Designing a minibinder for a GGDEF domain-containing protein

How do you cover a greasy surface without stranding the polar groups beside it? That is the problem posed by our target, a GGDEF domain-containing protein from Actinomycetota. The site combines a helix rich in hydrophobic side chains with loops and a second helix that offer backbone amides and charges, which are costly to bury without partners. The structures and binding outcomes that follow are all computed predictions, and none comes from an experiment.

Here is the target: MALRIGDEIALVIIKKASKAWLIMTSFDSSSFDRLTGLMTPVYFYESLSRLRSWAQRSDNPVTLIAINLKDLSDDQLLEVARELNSELRGGDLLARMAPKRFLLALVADQLGARQFLFRITNKIKEASNYQLIELSPSKDLAEALSEIDI

And here is the starting binder, 94 residues long: SKNMKLFKRIIRKLFKMSKKQRIKFLTRHVGIMAKYGRLEIAKEFAPLMLQLIDLFKANPGLYKAYMAEDDDEEEEDENMSPVLRAAIEDLINQ

The predicted pose of the binder on its target:
Amino acid sequence: MALRIGDEIALVIIKKASKAWLIMTSFDSSSFDRLTGLMTPVYFYESLSRLRSWAQRSDNPVTLIAINLKDLSDDQLLEVARELNSELRGGDLLARMAPKRFLLALVADQLGARQFLFRITNKIKEASNYQLIELSPSKDLAEALSEIDI
Amino acid sequence: SKNMKLFKRIIRKLFKMSKKQRIKFLTRHVGIMAKYGRLEIAKEFAPLMLQLIDLFKANPGLYKAYMAEDDDEEEEDENMSPVLRAAIEDLINQ
Repeated sequence: MALRIGDEIALVIIKKASKAWLIMTSFDSSSFDRLTGLMTPVYFYESLSRLRSWAQRSDNPVTLIAINLKDLSDDQLLEVARELNSELRGGDLLARMAPKRFLLALVADQLGARQFLFRITNKIKEASNYQLIELSPSKDLAEALSEIDI
Repeated sequence: SKNMKLFKRIIRKLFKMSKKQRIKFLTRHVGIMAKYGRLEIAKEFAPLMLQLIDLFKANPGLYKAYMAEDDDEEEEDENMSPVLRAAIEDLINQ
């Protein structure tokens, strides 16, 4: 069958759109956890370093929240990850640090972070405990991370 | 091809929408992709999809031919996380 000019344009757009789709949905295992799609530890720490530099310049607080989970199925982990992502704002970070451990960085002081925790504890029954550390502007990042039970 | 089947599900959904509905859907899609670190590529994807659907509506025969193609030859979708797939599927099912 002969292609019309409109068919050729559509085929070019199909190729461009499908390429963008594949790039957009591609998985980078160095940056993202294969099961959950959350950040890996390496990507989280890189992102946190940049967030912290910005927060110090803008005089904004950052609070870390570590969430330890019960022994969960993959489906339960996916639900928890989805619930956490739904509560995040544009500057907030979320990573899977270990099979049963999530780490968040919120642009908030300790009070704002505890309000966030209150909201998610009604949605996430699967957490066994959590740890919370506010990063003051002068606090060394490596020291703060050592205080979290990783 | 589960990944390309999902892409075609989006095309099928958009094809049934008005232009205003397609813009709303794709704006929400960009917002979801931004949460997963895909903002810049999602911003490229959305206008291509608007363009593509306009072209398919102008040529329904081409649309039918494209949607009838069999995609089984692609490998497993090891390149797409389950959470990202679920988020896109939730959007489609709204």

The binder's first and third helices lie against the target helix that carries Ile14, Trp21 and Met24. Its second and fifth helices reach toward the target's Asn85 and Arg82. Each trial makes three swaps, always in the binder, and is compared with the best design so far.

1. We begin with R38D, N59D and N79K, and predicted binding is weaker. In binder helix 3, Arg38 hydrogen-bonds to the backbone of target Met24 and Ser26 and leans on Phe32. The shorter aspartate keeps only Met24 as a partner. In the binder's loops, Asp59 gains a salt bridge to target Arg4 but sits near the like charge of Asp7, and Lys79 loses a backbone bond to target Phe27. Lost reach and repulsion may both contribute. We keep the starting design.

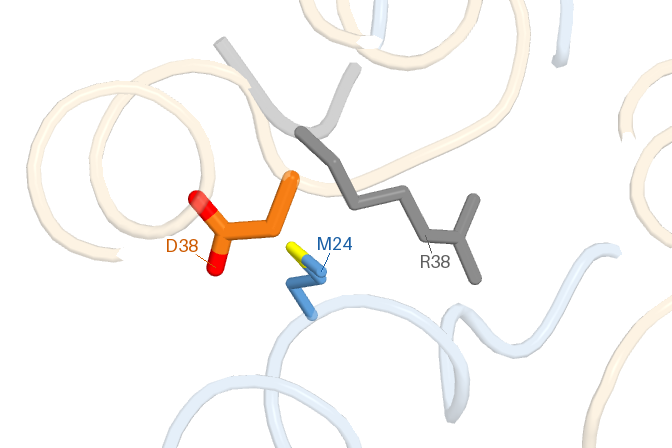
R38D beside target Met24, with the old binder laid onto the new pose, the old side chain gray, the new one orange and the target blue. Only one of the repeated predictions is pictured each time, with dashes for its possible hydrogen bonds; the text goes by what most predictions agree on, which may be fewer bonds.

2. With M33K, I41T and L55F, the design is predicted to bind worse. Binder Lys33 and Thr41 keep their predecessors' contacts around target Met24, but bring polar groups to a hydrophobic patch. Binder Phe55 loses target Ile9, while the binder's Arg38 and Asn59 lose their hydrogen bonds. We cannot single out a swap, and none is kept.

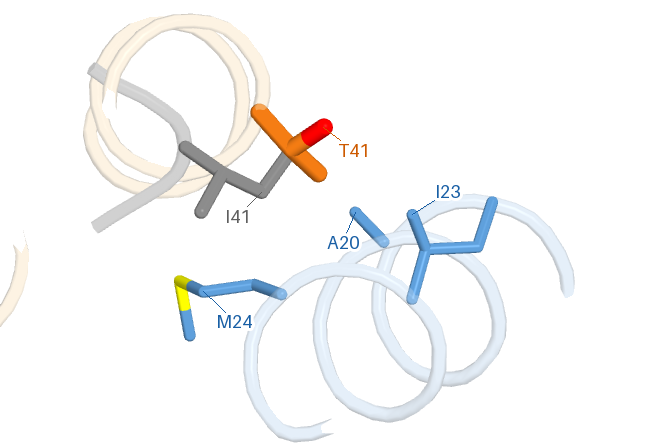
I41T with target Ala20, Ile23 and Met24.

3. Next come K35V, I41T and V83G, and predicted binding is much stronger. In binder helix 2, Lys35 only grazes target Asn85 and Ser86, whereas valine settles against Asn85, Leu88 and Leu94. A compact hydrophobic group plausibly suits those leucines. In binder helix 5, Gly83 gives up valine's contacts with target Thr36 and Leu78 for a backbone hydrogen bond to Leu35, perhaps because the chains can draw closer. Binder Ala34 and Tyr36 also gain contacts. Since I41T has now accompanied both a loss and a gain, its own effect is unclear. All three swaps are carried forward.

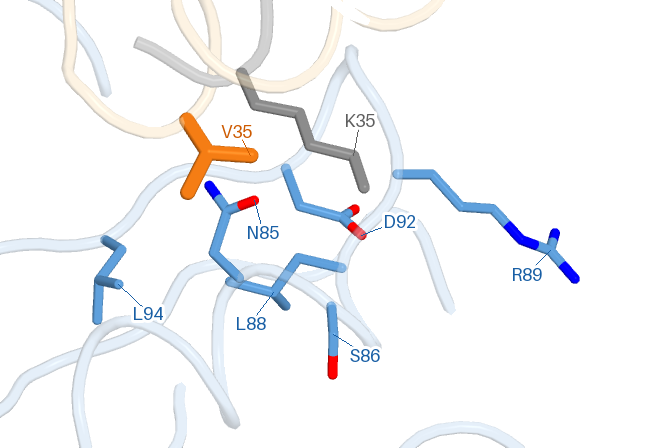
K35V among target Asn85, Ser86, Leu88 and Leu94.

4. The predicted effect of N3Y, A87K and D90K is strongly negative. In binder helix 1, tyrosine touches target Leu22 and Thr25 but gives up asparagine's side-chain hydrogen bonds to Trp21 and Thr25. In helix 5, binder Asp90's salt bridge to target Arg82 disappears, and neither lysine finds a lasting partner, possibly because that arginine repels them. The binder shifts, and helix 2 loses contacts.

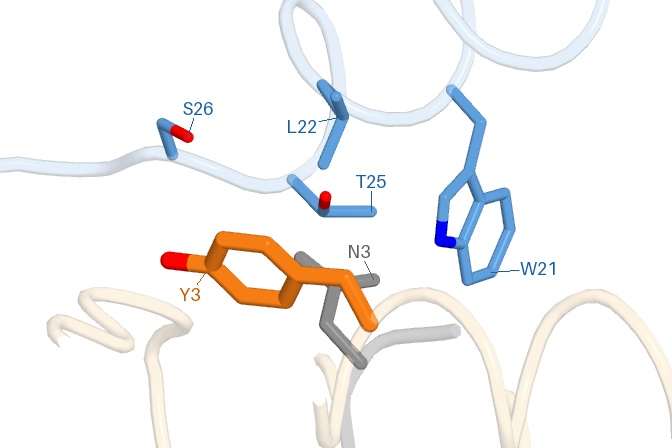
N3Y near target Trp21, Leu22 and Thr25, with the old binder laid onto the new pose.

5. Now take I10L, A86N and D90I: this variant is predicted to bind much worse. Binder Leu10 still meets target Trp21, as isoleucine does. In helix 5, however, neither Asn86 nor Ile90 holds on to target Arg82, and helix 2 again loses contacts. Removing the arginine's acidic partner is a plausible common cause in this trial and the previous one.

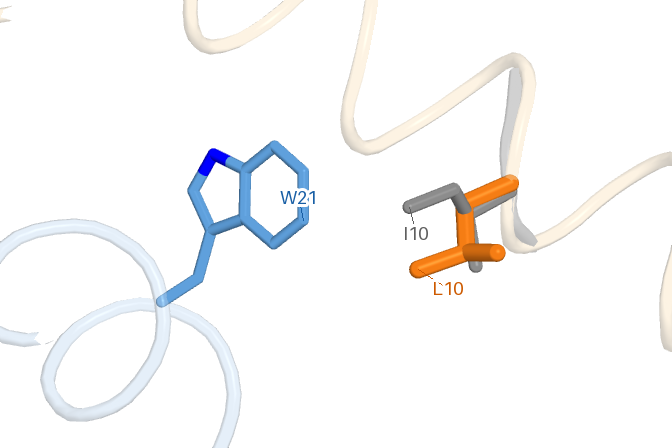
I10L against target Trp21, with the old binder laid onto the new pose.

6. With R38E, F45N and M80F, predicted binding is far weaker. Binder Glu38 cannot donate arginine's hydrogen bonds to the backbone of target Met24 and Gly37. Nearby in helix 3, Asn45 loses the phenyl ring's contact with target Trp21. Binder Phe80 reaches that tryptophan from a loop, and the shifted binder finds other contacts, but these apparently fail to compensate.

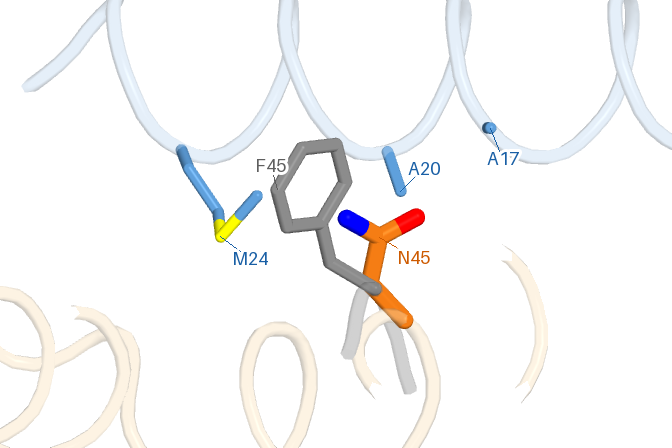
F45N with target Ala17, Ala20 and Met24, the old binder overlaid on the new pose.

7. We turn to I32W, V35P and L48F, and the design is predicted to bind better. In binder helix 2, Ile32 only brushes target Asn85, whereas Trp32 hydrogen-bonds to it through its backbone and rests on Ser86. Binder Pro35 stays against target Asn85 and Leu88, while its contact with Leu94 becomes a backbone one. In helix 3, Phe48 keeps target Lys16 and Ala17 and trades Ile13 for Ala20. Small alanines may leave room for a broad ring, though the credit cannot be divided. Despite losing contacts with target Asp7 and Ile9, this becomes the best design so far.

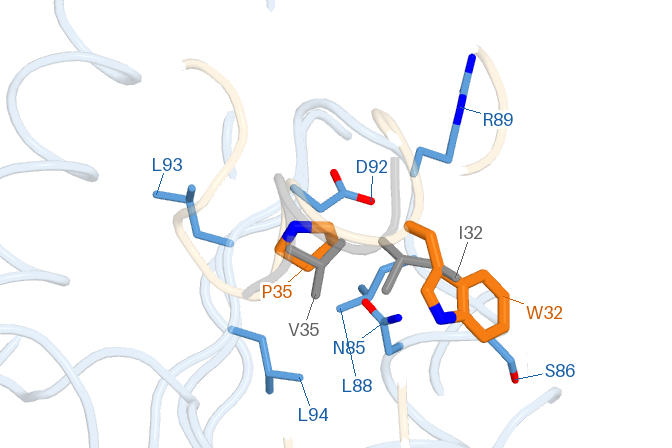
V35P and I32W beside target Asn85, Ser86, Leu88 and Leu94.

8. For G37A, F45W and Q51M, the predicted effect is strongly negative. No reliable arrangement of the complex emerges, so we can reason only from the old contacts. Binder Gly37, in the turn before helix 3, bonds through its backbone to target Tyr43, and binder Phe45 fits among target Ala20, Trp21 and Met24. Extra bulk could crowd either place.

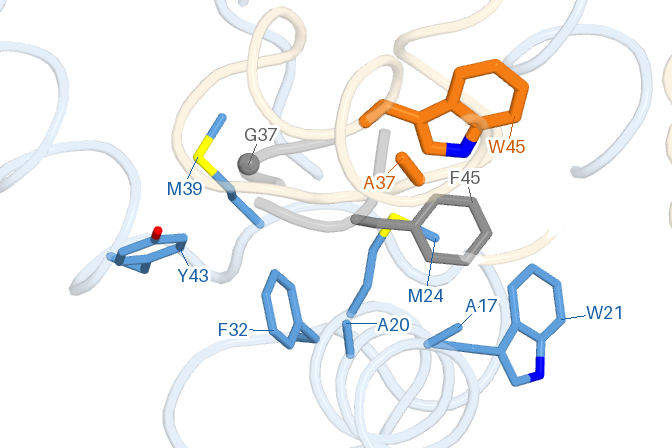
F45W and G37A laid onto the earlier pose, near target Ala20, Trp21, Met24 and Tyr43.

9. P35K, R38L and Q51E make predicted binding much weaker, and the binder cannot be placed with confidence. Lysine returns a long, charged chain to the spot by target Leu88, while leucine cannot make binder Arg38's side-chain hydrogen bonds. Either seems a likelier cause than changing binder Gln51, which only skims target Ile13.

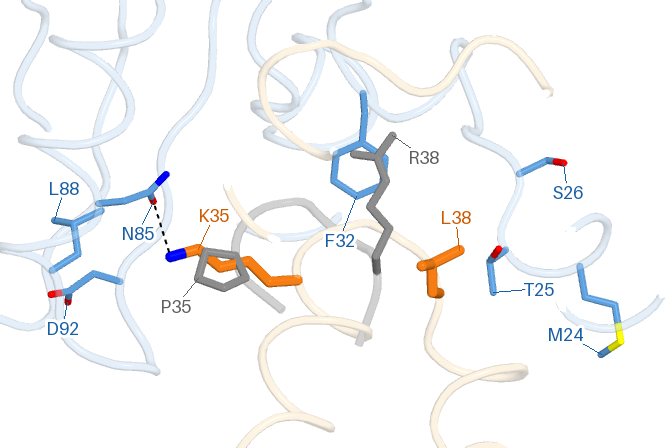
P35K and R38L with target Met24, Phe32, Asn85 and Leu88.

10. With Q51Y, L84F and D90E, the design is predicted to bind far worse. Its new contacts are uncertain. In the best design so far, Leu84 of helix 5 touches target Thr25 and shares a backbone hydrogen bond with Thr36, a fit that a ring might disturb. Glutamate keeps binder Asp90's charge, so an acid there is not enough to protect this combination.

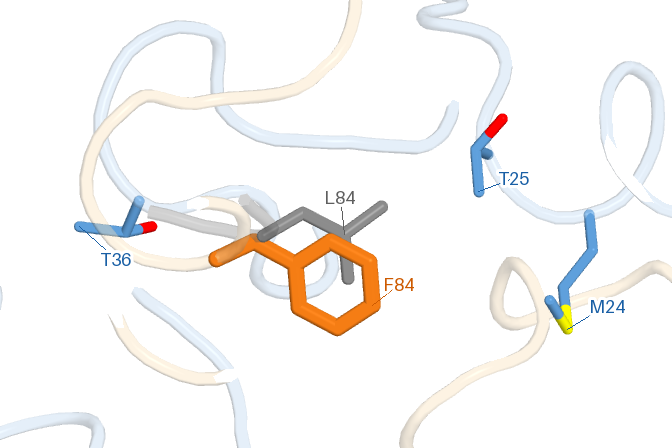
L84F laid onto the earlier pose, by target Met24, Thr25 and Thr36.

11. Next are L52H, M80G and G83S, and predicted binding is far weaker, with no trustworthy structure to inspect. Histidine puts a polar ring where binder Leu52 meets target Ile13, Ile14 and Ala17. Glycine removes binder Met80's cover over target Trp21 and Thr25, and serine adds bulk beside target Leu35. Any of these could hurt.

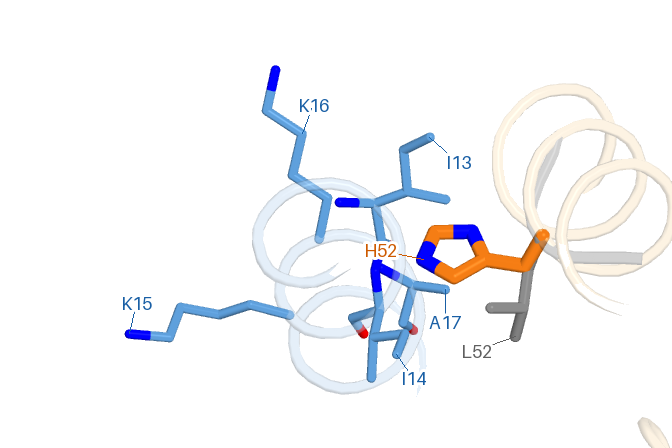
L52H laid onto the earlier pose, facing target Ile13, Ile14 and Ala17.

12. The swaps G37V, R38E and L55Y have a large negative predicted effect. The binder's placement is unresolved. Branched valine may strain its glycine turn, and glutamate again removes the hydrogen-bond donors of its Arg38. Farther along helix 3, tyrosine brings size and a hydroxyl to where leucine nestles against target Ala10, Ile13 and Ile14.

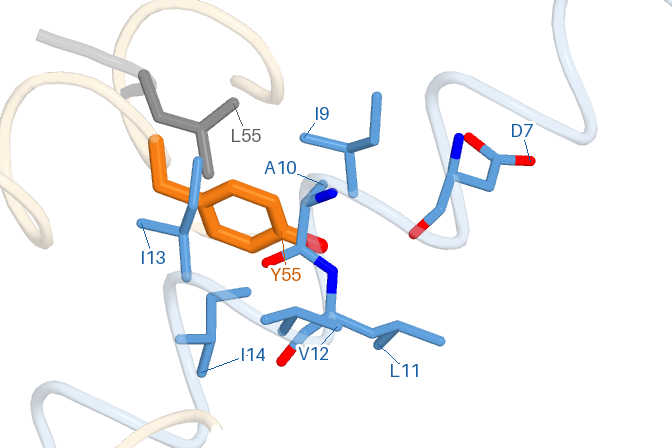
L55Y laid onto the earlier pose, near target Ala10, Ile13 and Ile14.

13. Consider K20E, G31A and G83A: the variant is predicted to bind much worse. Binder positions 20 and 31, in helix 2, have little or no target contact before or after. Binder Ala83 loses glycine's backbone bond to target Leu35 and only grazes that loop, while binder Trp32 loses its bond to target Asn85. Even a methyl group may be too much at position 83, although the other swaps could contribute by altering helix 2.

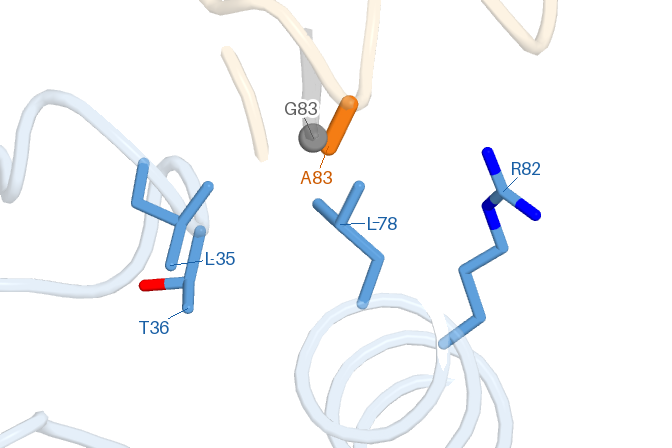
G83A with target Leu35, Thr36, Leu78 and Arg82.

14. After L6R, M80I and D90S, predicted binding is much weaker, and no dependable pose is found. Binder Leu6 and Met80 both flank target Trp21, so a charge at one and a branched chain at the other may spoil that enclosure. Serine also cannot replace the salt bridge to target Arg82.

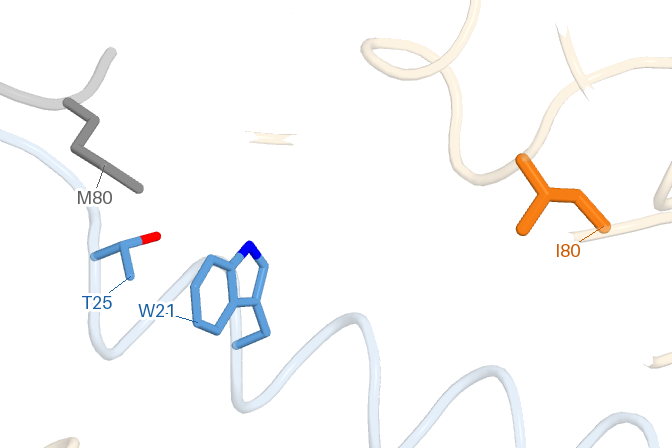
M80I laid onto the earlier pose, beside target Trp21 and Thr25.

15. The design carrying F45H, F48M and L84A is predicted to bind far worse. Its geometry is uncertain, but we can see what it gives up. The binder's two phenylalanines cover the target helix from Lys16 to Met24, and its Leu84 meets target Thr25. More polar, more flexible or smaller replacements probably thin that hydrophobic layer.

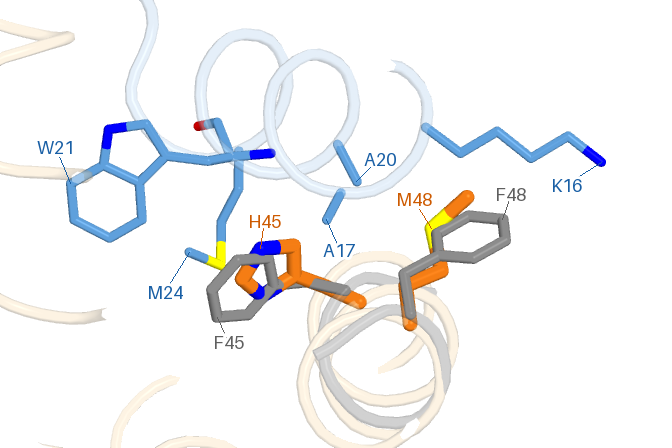
F45H and F48M laid onto the earlier pose, along target Lys16, Ala17, Ala20, Trp21 and Met24.

16. With P35K, Q51E and G83E, the predicted effect is strongly negative, and the complex has no convincing structure. Lysine again replaces the proline next to target Leu88, and glutamate puts bulk and charge where binder Gly83 approaches target Leu35. Both may obstruct a close fit between backbones.

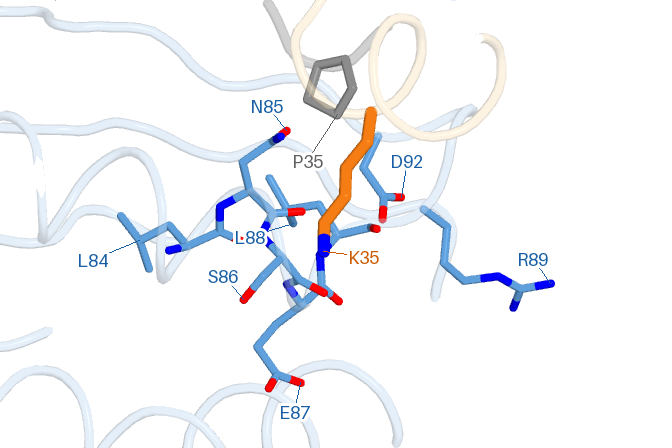
P35K laid onto the earlier pose, near target Asn85, Leu88 and Asp92.

17. For M4F, P35L and F48W, predicted binding is far weaker. Each swap enlarges a hydrophobic binder residue: Met4 by target Leu22, Pro35 by target Leu88, and Phe48 over target Ala17 and Ala20. Crowding is a reasonable guess, but the binder's position is too uncertain for contacts to confirm it.

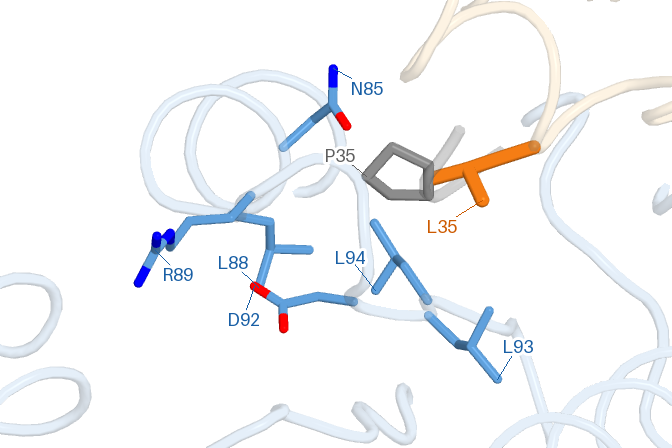
P35L laid onto the earlier pose, among target Asn85, Leu88 and Leu94.

18. With F7V, R38E and L62M, the variant is predicted to bind much worse and has no reliable placement. Valine probably cannot span target Ala17, Ser18 and Trp21 as binder Phe7 does, and glutamate is a poor partner for the backbone carbonyls that binder Arg38 engages. In helix 4, methionine looks a milder change for the leucine against target Ile14, but its effect is not isolated.

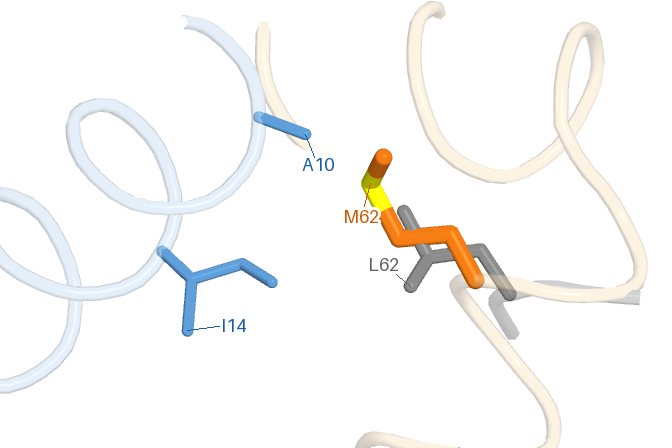
L62M laid onto the earlier pose, by target Ala10 and Ile14.

The best design overall comes from trial 7 and differs from the start by I32W, K35P, I41T, L48F and V83G. It is predicted to bind far better than the starting design, and its interface is modelled with confidence.

Here is its sequence: SKNMKLFKRIIRKLFKMSKKQRIKFLTRHVGWMAPYGRLETAKEFAPFMLQLIDLFKANPGLYKAYMAEDDDEEEEDENMSPGLRAAIEDLINQ

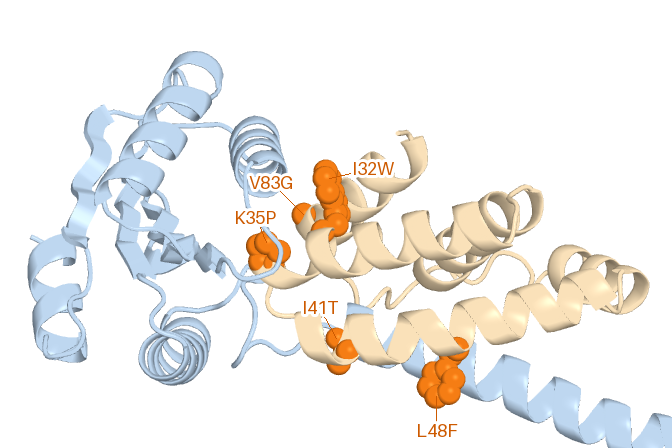
The whole final complex, with the target pale blue, the binder pale orange and the side chains that differ from the start as orange spheres.

So what does this target want? Because the swaps always come in groups, each preference is an inference. The predictions favor a continuous hydrophobic cover for the exposed target helix. Binder Leu6, Phe7, Phe45 and Met80 surround target Trp21, binder Phe48 lies over the target's alanines, and binder Leu52 and Leu55 meet target Ile13 and Ile14.

Beside that cover, they favor compact residues where the backbones meet: proline or valine at binder position 35, and glycine at 37 and 83. A large ring is accommodated at binder position 32, against target Ser86. They also favor keeping two polar anchors, binder Arg38 for the backbone of target Met24 and Gly37, and binder Asp90 for target Arg82.

The predictions argue against adding side chains at those glycines, putting a longer one at binder position 35, placing positive charge opposite target Arg82, or making the hydrophobic face more polar. Extra hydrophobic bulk seems welcome only where the target leaves room for it.